A tryptophan, set in a loop near a patch of arginines, was the most distinctive residue of the site studied here. The target was a HutD family protein from Rhodococcus opacus, and the binder a nanobody with three variable loops, CDR1 to CDR3. All structures and binding effects described here were predicted by computation, not measured.

Target sequence: MTTVREARIVRHADRRITPWANGAGTTAEIAAGVASRWRFSVATLEAGSTFFSPFPGVDRILTVIGDHPVSLDFGGGPTLIPRLSPTAFAGERGPDCVAEGPTEAFNVMVHRTTTAASVIMWTTSRSQDTATGC

Starting nanobody: EVQLVESGGGTVQPGGSLRLSCEVSGTDFDDVTGGWDRQAPGKQRELVATIDFLDYPQYADSVKGRFAISRDKDKNTVYLEMNNLKPEDTAVYYCDVEDNGLGVGPGTHSWGQGTQVTVSS

Predicted starting complex, target first:
Amino acid sequence: MTTVREARIVRHADRRITPWANGAGTTAEIAAGVASRWRFSVATLEAGSTFFSPFPGVDRILTVIGDHPVSLDFGGGPTLIPRLSPTAFAGERGPDCVAEGPTEAFNVMVHRTTTAASVIMWTTSRSQDTATGC
Amino acid sequence: EVQLVESGGGTVQPGGSLRLSCEVSGTDFDDVTGGWDRQAPGKQRELVATIDFLDYPQYADSVKGRFAISRDKDKNTVYLEMNNLKPEDTAVYYCDVEDNGLGVGPGTHSWGQGTQVTVSS
């Protein structure tokens, strides 16, 4: 049987905004794999302190895409996460988070034993995207 | 609010099997981590199994290979298949769900009323 990779894409008008229990942010799903092996989401964070939930068995890549960086503290003190700097960590960690101002973060979550992911940021003009049109 | 209805408990002999069900309402089932905890008389509540919104299961060491957690999104139900049951599995089993913002931010736990499982000869 040939393995078919499928995903569902959540259109912007259909995206459900899920508030966090502490009121410090919200999450919207962007896309997910059919077998639930991976999920992309965008978190919207208010300025101030919160934390990210631990998720055993999941690997995460967090990329700040909004206007302000965040600091993550995995127990050894805060580490600044600059804008557009993909940061990988194990889901078991569940760091504390401080946002310096209102911001957004793109999240990649993958099922560690079955799926690997990477995030690449373009730092120059994307003439390839404009030239191909695709 | 969130409501959890457990069923499927009962009395079985050692080596027997049971299937617990937990029907979830009042929340977006696709967004939650489902799970089962248990509490034996005079003991602390312990985690038995979880299944997250990526369908990744986790198990306590004491039940690995004997129990299987699953969920059915069409029925908003979390299941625990319990096989090769032992007297030490006797406990009240509680369904729990955590709504944790699609796995990113802090969540809220909800617990069911519990269903009794008794393993005796």
């Amino acid at each position: 049987m040939t393995t078919v990779r499928e995903a569902r894409i959540v259109r912007h008008a259909d995206r459900r905004i899920t508030p966090w229990a502490n009121g410090a942010g919200t999450t919207a799903e962007i896309a997910a794999g059919v077998a639930s092996r991976w999920r992309f989401s965008v978190a919207t964070l208010e300025a101030g302190s919160t934390f990210f939930s631990p998720f055993p068995g999941v690997d995460r890549i967090l990329t700040v895409i909004g206007d302000h960086p965040v600091s993550l503290d995995f127990g050894g003190g805060p580490t600044l996460i600059p804008r557009l700097s993909p940061t990988a960590f194990a889901g078991e960690r569940g760091p504390d988070c401080v946002a310096e101002g209102p911001t957004e973060a793109f999240n990649v979550m993958v099922h560690r034993t079955t799926t690997a992911a990477s995030v690449i940021m373009w730092t120059t003009s994307r003439s390839q995207d404009t030239a191909t049109g695709c | 609010e969130v409501q959890l209805v457990e069923s499927g408990g009962g009395t079985v002999q050692p080596g027997g099997s049971l299937r617990l069900s937990c029907e979830v309402s009042g929340t977006d089932f696709d967004d939650v981590t489902g799970g089962w905890d248990r509490q034996a008389p005079g003991k602390q509540r312990e985690l038995v199994a979880t299944i997250d919104f990526l369908d990744y299961p986790q198990y306590a060491d004491s039940v690995k290979g004997r129990f299987a957690i699953s969920r059915d999104k069409d029925k908003n139900t979390v299941y625990l298949e319990m096989n090769n049951l032992k007297p030490e599995d006797t406990a009240v089993y509680y369904c729990d769900v955590e709504d944790n913002g699609l796995g990113v931010g802090p969540g809220t736990h909800s617990w069911g009323q519990g269903t009794q499982v008794t393993v005796s000869s």

Residues are numbered sequentially along each chain, not by an antibody scheme. Each step altered the current lead, the best nanobody up to that point.

## Step 1: Val104

The first change, in CDR3, was valine 104 to phenylalanine. The starting design had no reliable pose, so the valine had no assignable partners. Predicted affinity was essentially unchanged. The variant could not be placed either, and the starting design was retained.

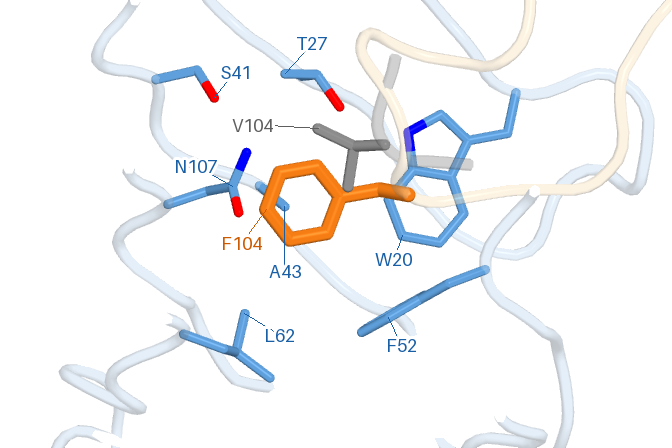
Valine 104 to phenylalanine near target Trp20 and Phe52, with the old side chain gray, the new one orange and target residues blue. The close-ups each come from a single predicted structure, whose polar contacts are dashed; some don't hold up in repeat predictions, and the text doesn't count them.

## Step 2: Leu102

Leucine 102, also in CDR3 and without defined contacts, was changed to glycine. The calculation favored this variant, which became the current lead. A pose emerged in which Gly102 brushed target Thr18, Thr27 and Arg39. Removing the side chain probably let the loop approach the surface.

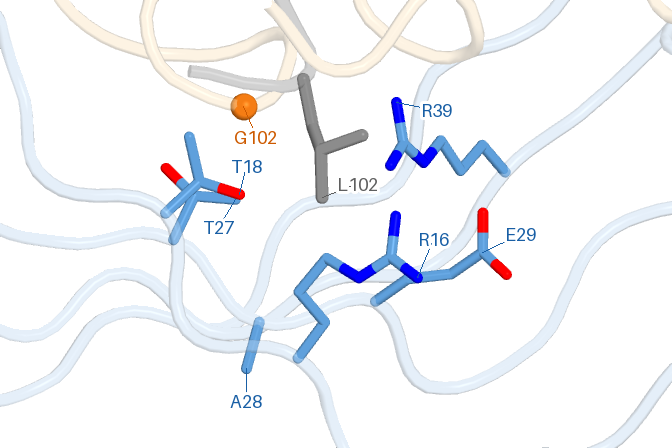
Leucine 102 to glycine, with target Thr18, Thr27 and Arg39.

## Step 3: Asp55

In CDR2, aspartate 55, which grazed target Ser36 and His111, was changed to glutamate. The computed effect was negligible, and aspartate stayed. The longer side chain rested against Ser36, apparently adding little.

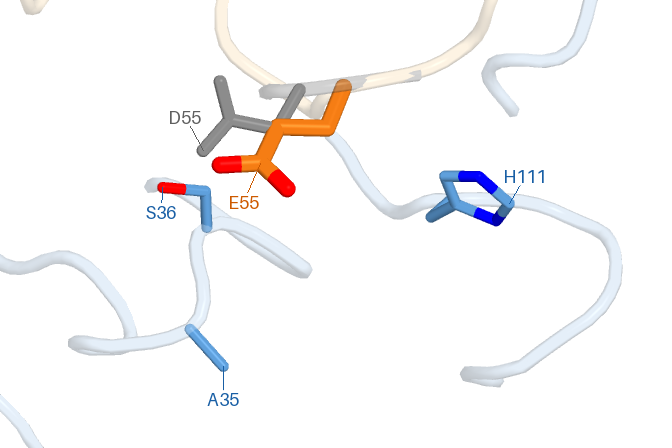
Aspartate 55 to glutamate beside target Ser36 and His111.

## Step 4: Asp28

Next came aspartate 28 to phenylalanine in CDR1. The aspartate lay against target Arg16 and formed a salt bridge with it. Predicted affinity increased, and the change was kept. Phe28 also packed against Arg16, while binder Asp55 gained a hydrogen bond to target Ser36. An aromatic face on an arginine may be worth more than an exposed ion pair, which competes with water.

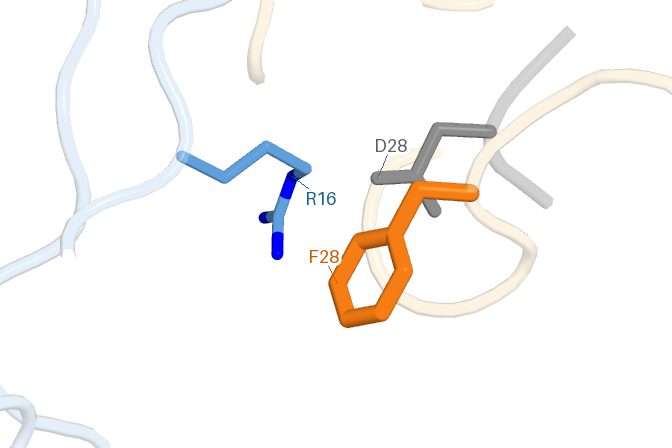
Aspartate 28 to phenylalanine beside target Arg16.

## Step 5: Gly102

Glycine 102, whose backbone now hydrogen-bonded to target Arg39, was changed to serine. This was computed to be unfavorable and was dropped. Ser102 kept the bond and touched target Thr27, but binder Gly101 lost its backbone bond to target Trp20. Even a small side chain seemed to disturb the loop.

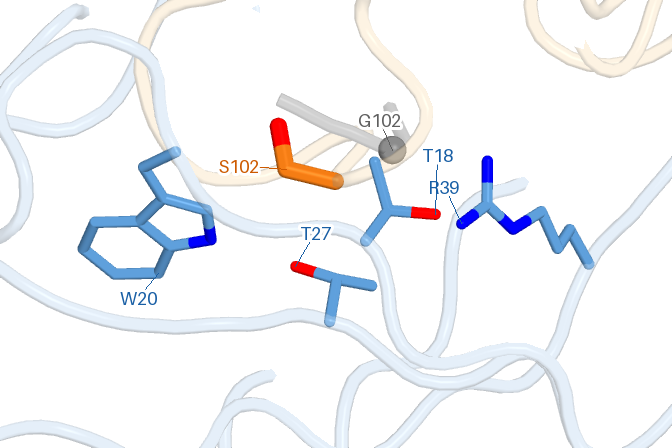
Glycine 102 to serine, with target Trp20, Thr27 and Arg39.

## Step 6: Gly101

The neighboring change was glycine 101 to isoleucine. This CDR3 glycine hydrogen-bonded through its backbone to target Trp20 and Thr27. Predicted affinity decreased sharply, so glycine remained. No dependable pose was found, perhaps because a branched side chain could not fit where the backbone ran so close to the target.

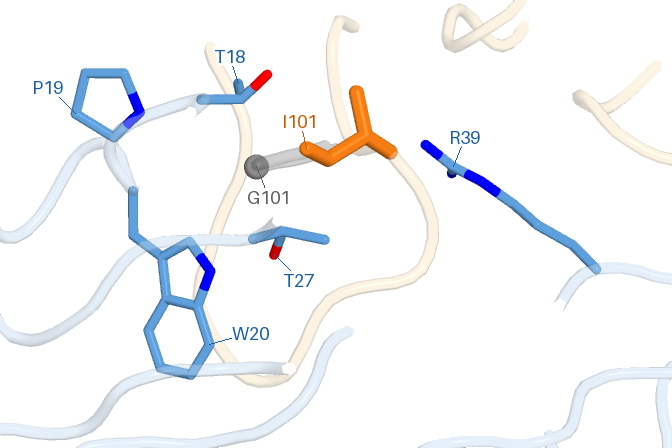
Glycine 101 to isoleucine, laid onto the earlier design's pose near target Trp20 and Thr27.

## Step 7: Gly101

The same glycine 101, bonded to target Trp20 and Thr27, was changed to serine. The calculation disfavored it, and the current lead stood. Ser101 touched target Thr18 and kept the Thr27 bond but not the one to Trp20, while binder Val104 lost contact with Thr27. The milder penalty than for isoleucine was consistent with crowding.

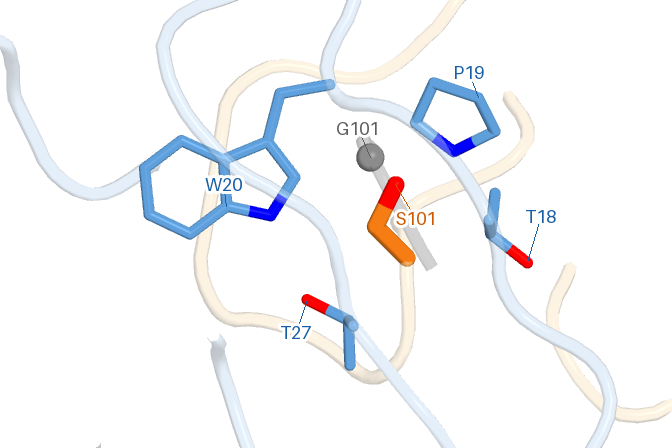
Glycine 101 to serine, with target Thr18, Trp20 and Thr27.

## Step 8: Tyr56

In CDR2, tyrosine 56 was changed to asparagine, replacing a ring that lay against target Pro56, Gly57 and His111. Predicted affinity held steady, and tyrosine was retained. Asn56 lost the proline contact but hydrogen-bonded to His111, plausibly an even trade.

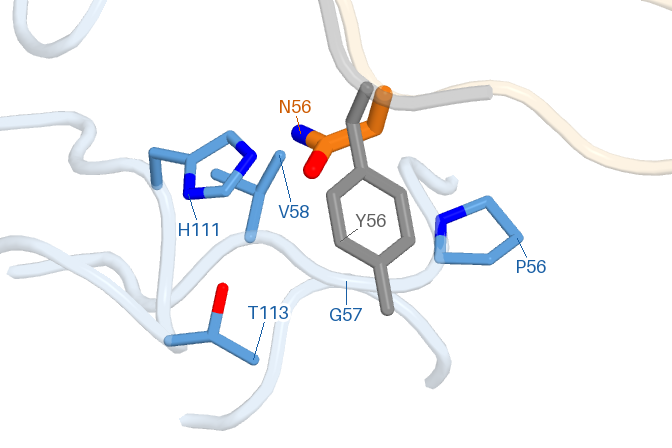
Tyrosine 56 to asparagine, with target Pro56, Gly57 and His111.

## Step 9: Leu54

Leucine 54 of CDR2, nestled among target Ser36, Trp38, Val58, Met109 and Val110, was changed to aspartate. The change was computed to be unfavorable and was discarded. The variant could not be placed with confidence. A carboxylate in this largely nonpolar hollow would probably shed its water without finding a compensating charge.

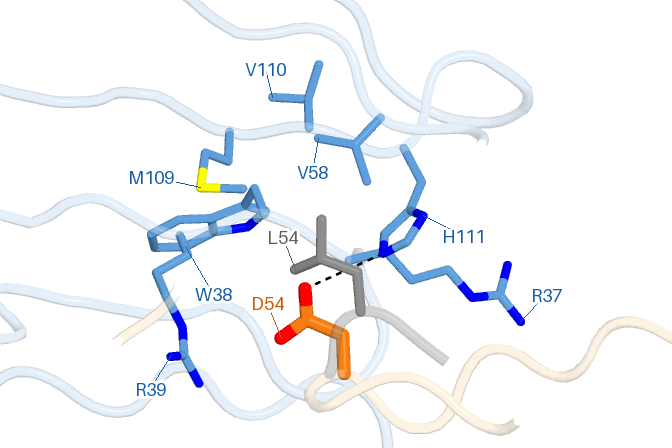
Leucine 54 to aspartate among target Trp38, Val58, Met109 and Val110.

## Step 10: Asp52

Aspartate 52 to asparagine altered a CDR2 residue that only skimmed target Pro56 and Val58. Predicted affinity rose, giving a new current lead. Asn52 hydrogen-bonded to the backbone of Pro56, probably because an amide can donate to a carbonyl and a carboxylate cannot. Binder framework residue Lys73 gained a bond to the backbone of target Val34, while binder Asp55 lost its hold on target Ser36.

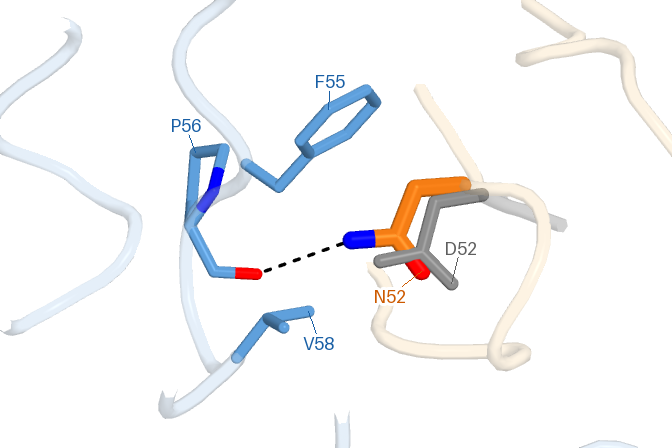
Aspartate 52 to asparagine near target Pro56 and Val58.

## Step 11: Val104

Valine 104 was changed to tyrosine. The valine packed against target Trp20, Thr27, Phe52 and Asn107, and its backbone paired with that of Ser53. The calculation showed no clear preference, so valine stayed. Tyr104 lay against Trp20, Ala43 and Phe52. Binder Gly103 gained bonds to target Ser53 and Arg60, but binder Gly102 and Pro106 lost theirs to target Arg39 and Ala21. Gains and losses apparently canceled.

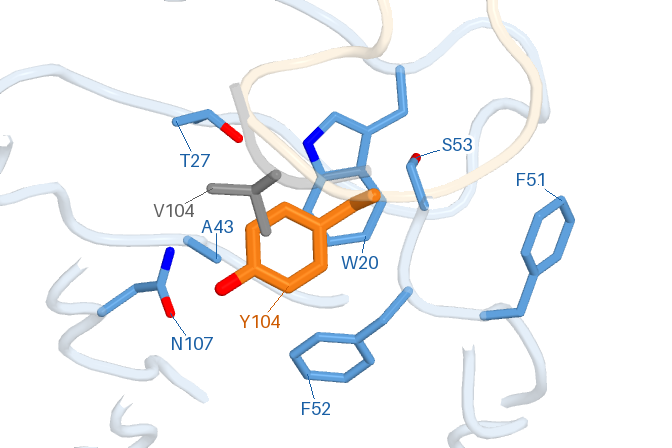
Valine 104 to tyrosine, with target Trp20, Ala43, Phe52 and Ser53.

## Step 12: Leu54

Leucine 54 was changed to proline. The leucine packed against target Trp38, Val58, Met109 and Val110, with a backbone hydrogen bond to Arg37. Proline was strongly disfavored by the calculation and was rejected. It contacted only target His111, and binder Lys73 lost its bonds to target Val34 and Ser36. Short, rigid and lacking a backbone NH, proline probably could neither fill the hollow nor preserve the loop's shape.

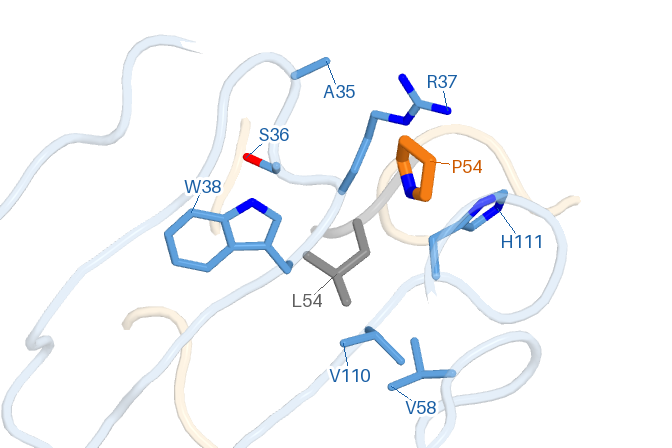
Leucine 54 to proline, with target Arg37, Trp38, Val58 and His111.

## Step 13: CDR2 and CDR3

This step combined aspartate 55 to glutamate, glutamine 58 to glutamate, valine 104 to phenylalanine and histidine 109 to arginine. In CDR2, Asp55 grazed target Ala35 to Arg37 and His111, and Gln58 lay on target Pro56. In CDR3, Val104 sat against target Trp20, Thr27, Phe52 and Asn107, while His109 had no lasting contact. The set was computed to be favorable and was carried forward whole.

Glu55 rested on Ser36, Glu58 stayed on Pro56, and Arg109 found no steady partner. Phe104 exchanged Thr27 for target Ala43. Binder Gly101 and Gly102 switched to target Arg39 and Thr27, respectively, and Gly103 paired with target Ser53. No single change could be credited: Glu55 and Phe104 had each been neutral alone in earlier designs.

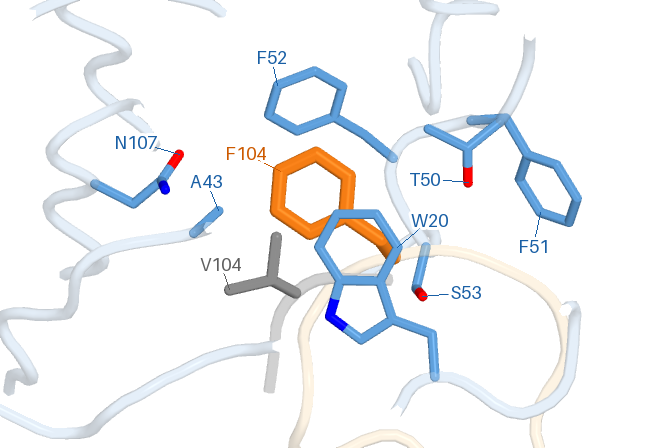
Valine 104 to phenylalanine, with target Trp20, Ala43, Phe52 and Asn107.

## Step 14: CDR1 and CDR3

Aspartate 30 to glutamate and aspartate 31 to isoleucine in CDR1 were joined with phenylalanine 104 to tyrosine and glycine 105 to serine in CDR3. Asp30 formed a salt bridge with target Arg8, as Asp31 did with Arg16 and Arg39. Phe104 lay against target Trp20 and Phe52, and the Gly105 backbone bonded to target Phe51 and Ser53.

Predicted affinity fell steeply, and none of the changes was kept. No credible pose remained. Tyr104 had been tolerated earlier, so the loss of Asp31's charge or crowding at position 105 seemed likelier causes, though neither was isolated.

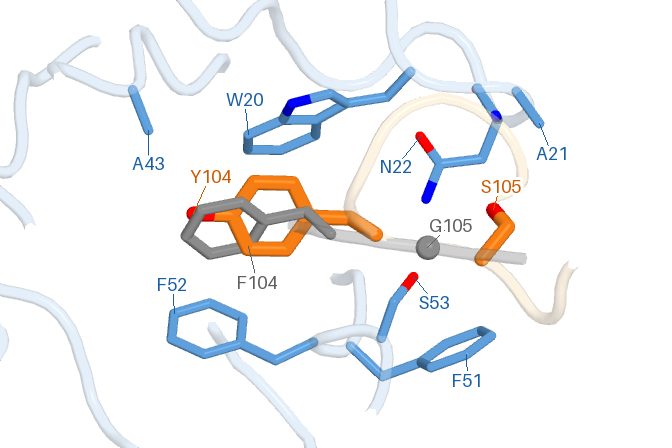
Phenylalanine 104 to tyrosine and glycine 105 to serine, near target Trp20, Phe51 and Ser53.

## Step 15: Phe104

Phenylalanine 104, packed against target Trp20, Ala43, Phe52 and Asn107, was changed to isoleucine. Predicted affinity decreased, and phenylalanine stayed. Ile104 had the same partners, but binder Asn100 left target Phe55 and binder Gly102 lost its bond to target Thr27, despite new contacts from Phe28 and Pro106. The ring may have suited this loop arrangement better, although valine had earlier matched tyrosine.

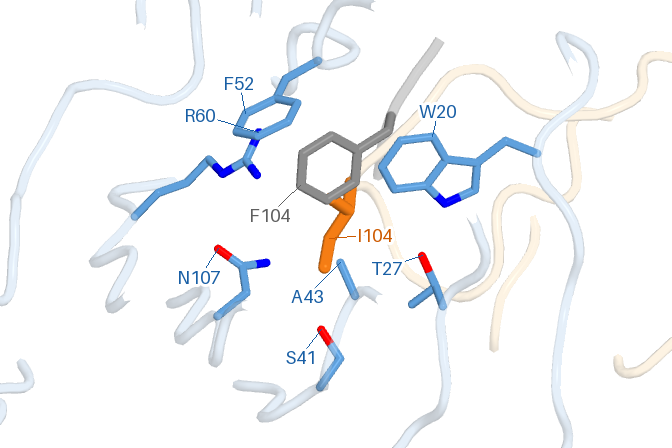
Phenylalanine 104 to isoleucine among target Trp20, Ala43, Phe52 and Asn107.

## Step 16: Phe28

Phenylalanine 28, resting on target Arg16, was changed to tyrosine. The change was computed to be about neutral and was not adopted. Tyr28 kept that contact and hydrogen-bonded to target Arg8, suggesting that the ring mattered more than the added bond.

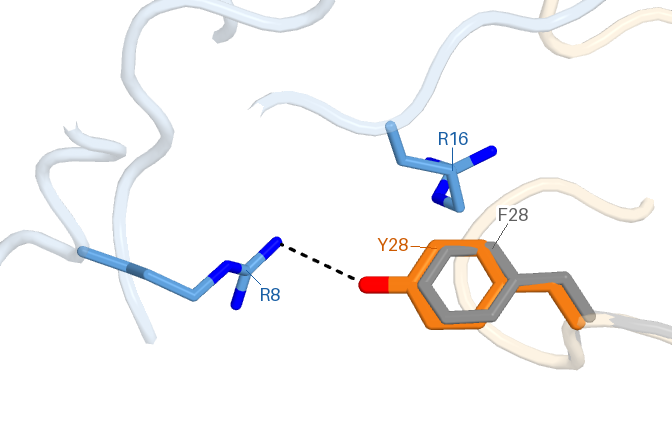
Phenylalanine 28 to tyrosine, with target Arg8 and Arg16.

## Step 17: Gly101

Glycine 101, its backbone now bonded to target Arg39, was changed to asparagine. The calculation disfavored the variant, leaving the current lead in place. Asn101 touched target Trp20 and bonded to Thr27 instead, while binder Gly102 and Gly103 lost bonds to target Thr27 and Ser53. Again, a side chain here seemed to displace the loop.

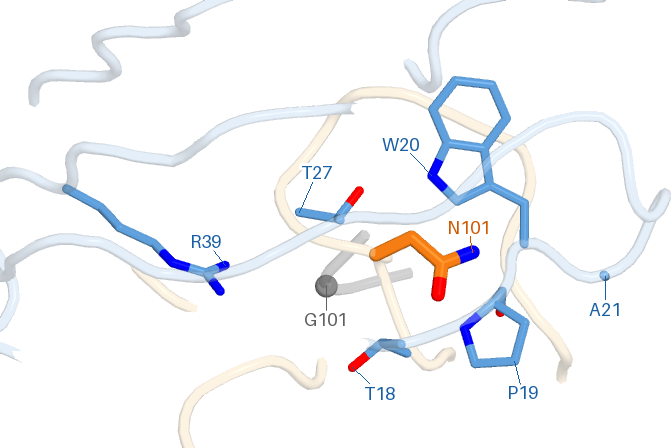
Glycine 101 to asparagine, with target Trp20, Thr27 and Arg39.

## Step 18: Phe53

Phenylalanine 53 to tyrosine added a hydroxyl to a CDR2 ring lying against target Arg39, Phe55 and Met109. This was computed to be highly unfavorable and was set aside. The ring kept its partners, but binder Asp31 lost its salt bridge to target Arg16, and binder Gly101 and Gly102 lost their bonds to target Arg39 and Thr27, with Gly101 bonding to Trp20 and Thr27 instead. The hydroxyl may have lacked room, though the contacts did not fully explain so large a penalty.

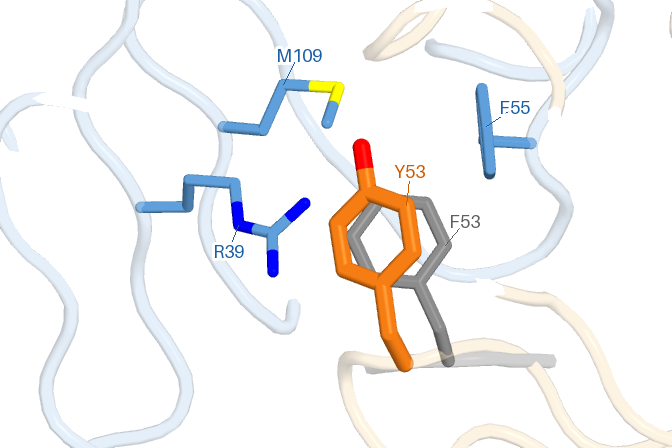
Phenylalanine 53 to tyrosine, with target Arg39, Phe55 and Met109.

## The resulting design

The best design came from step 13 and carried Phe28, Asn52, Glu55, Glu58, Gly102, Phe104 and Arg109. Its predicted affinity was far above that of the start, and its modelled interface was moderately confident.

Final nanobody: EVQLVESGGGTVQPGGSLRLSCEVSGTFFDDVTGGWDRQAPGKQRELVATINFLEYPEYADSVKGRFAISRDKDKNTVYLEMNNLKPEDTAVYYCDVEDNGGGFGPGTRSWGQGTQVTVSS

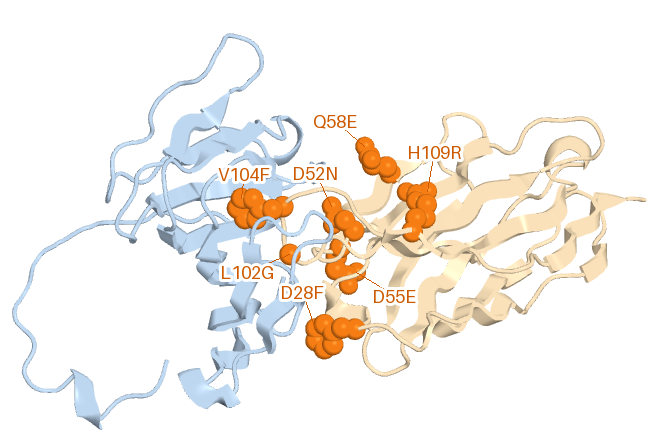
The final complex, with the target pale blue, the binder pale orange and side chains that differ from the start as orange spheres.

In CDR2, the predictions favored nonpolar side chains at binder positions 53 and 54: phenylalanine against target Arg39, Phe55 and Met109, and leucine in the hollow by Trp38 and Val58. They also favored an amide at 52, bonded to the target's Pro56 backbone. Binder positions 55 and 56 were more permissive.

In CDR1, they favored an aromatic ring at 28 against target Arg16. Binder Asp30 and Asp31 paired with the target's arginines, although neither was tested alone.

In CDR3, they favored glycines at 101 and 102, within a stretch that bonded through its backbone to target Thr27, Arg39, Phe51 and Ser53. Position 104 set a hydrophobic side chain against target Trp20 and Phe52, with phenylalanine preferred over isoleucine. The changes to avoid, by these predictions, were added side chains at binder positions 101 and 102, aspartate or proline at 54, and a hydroxyl on the ring at 53.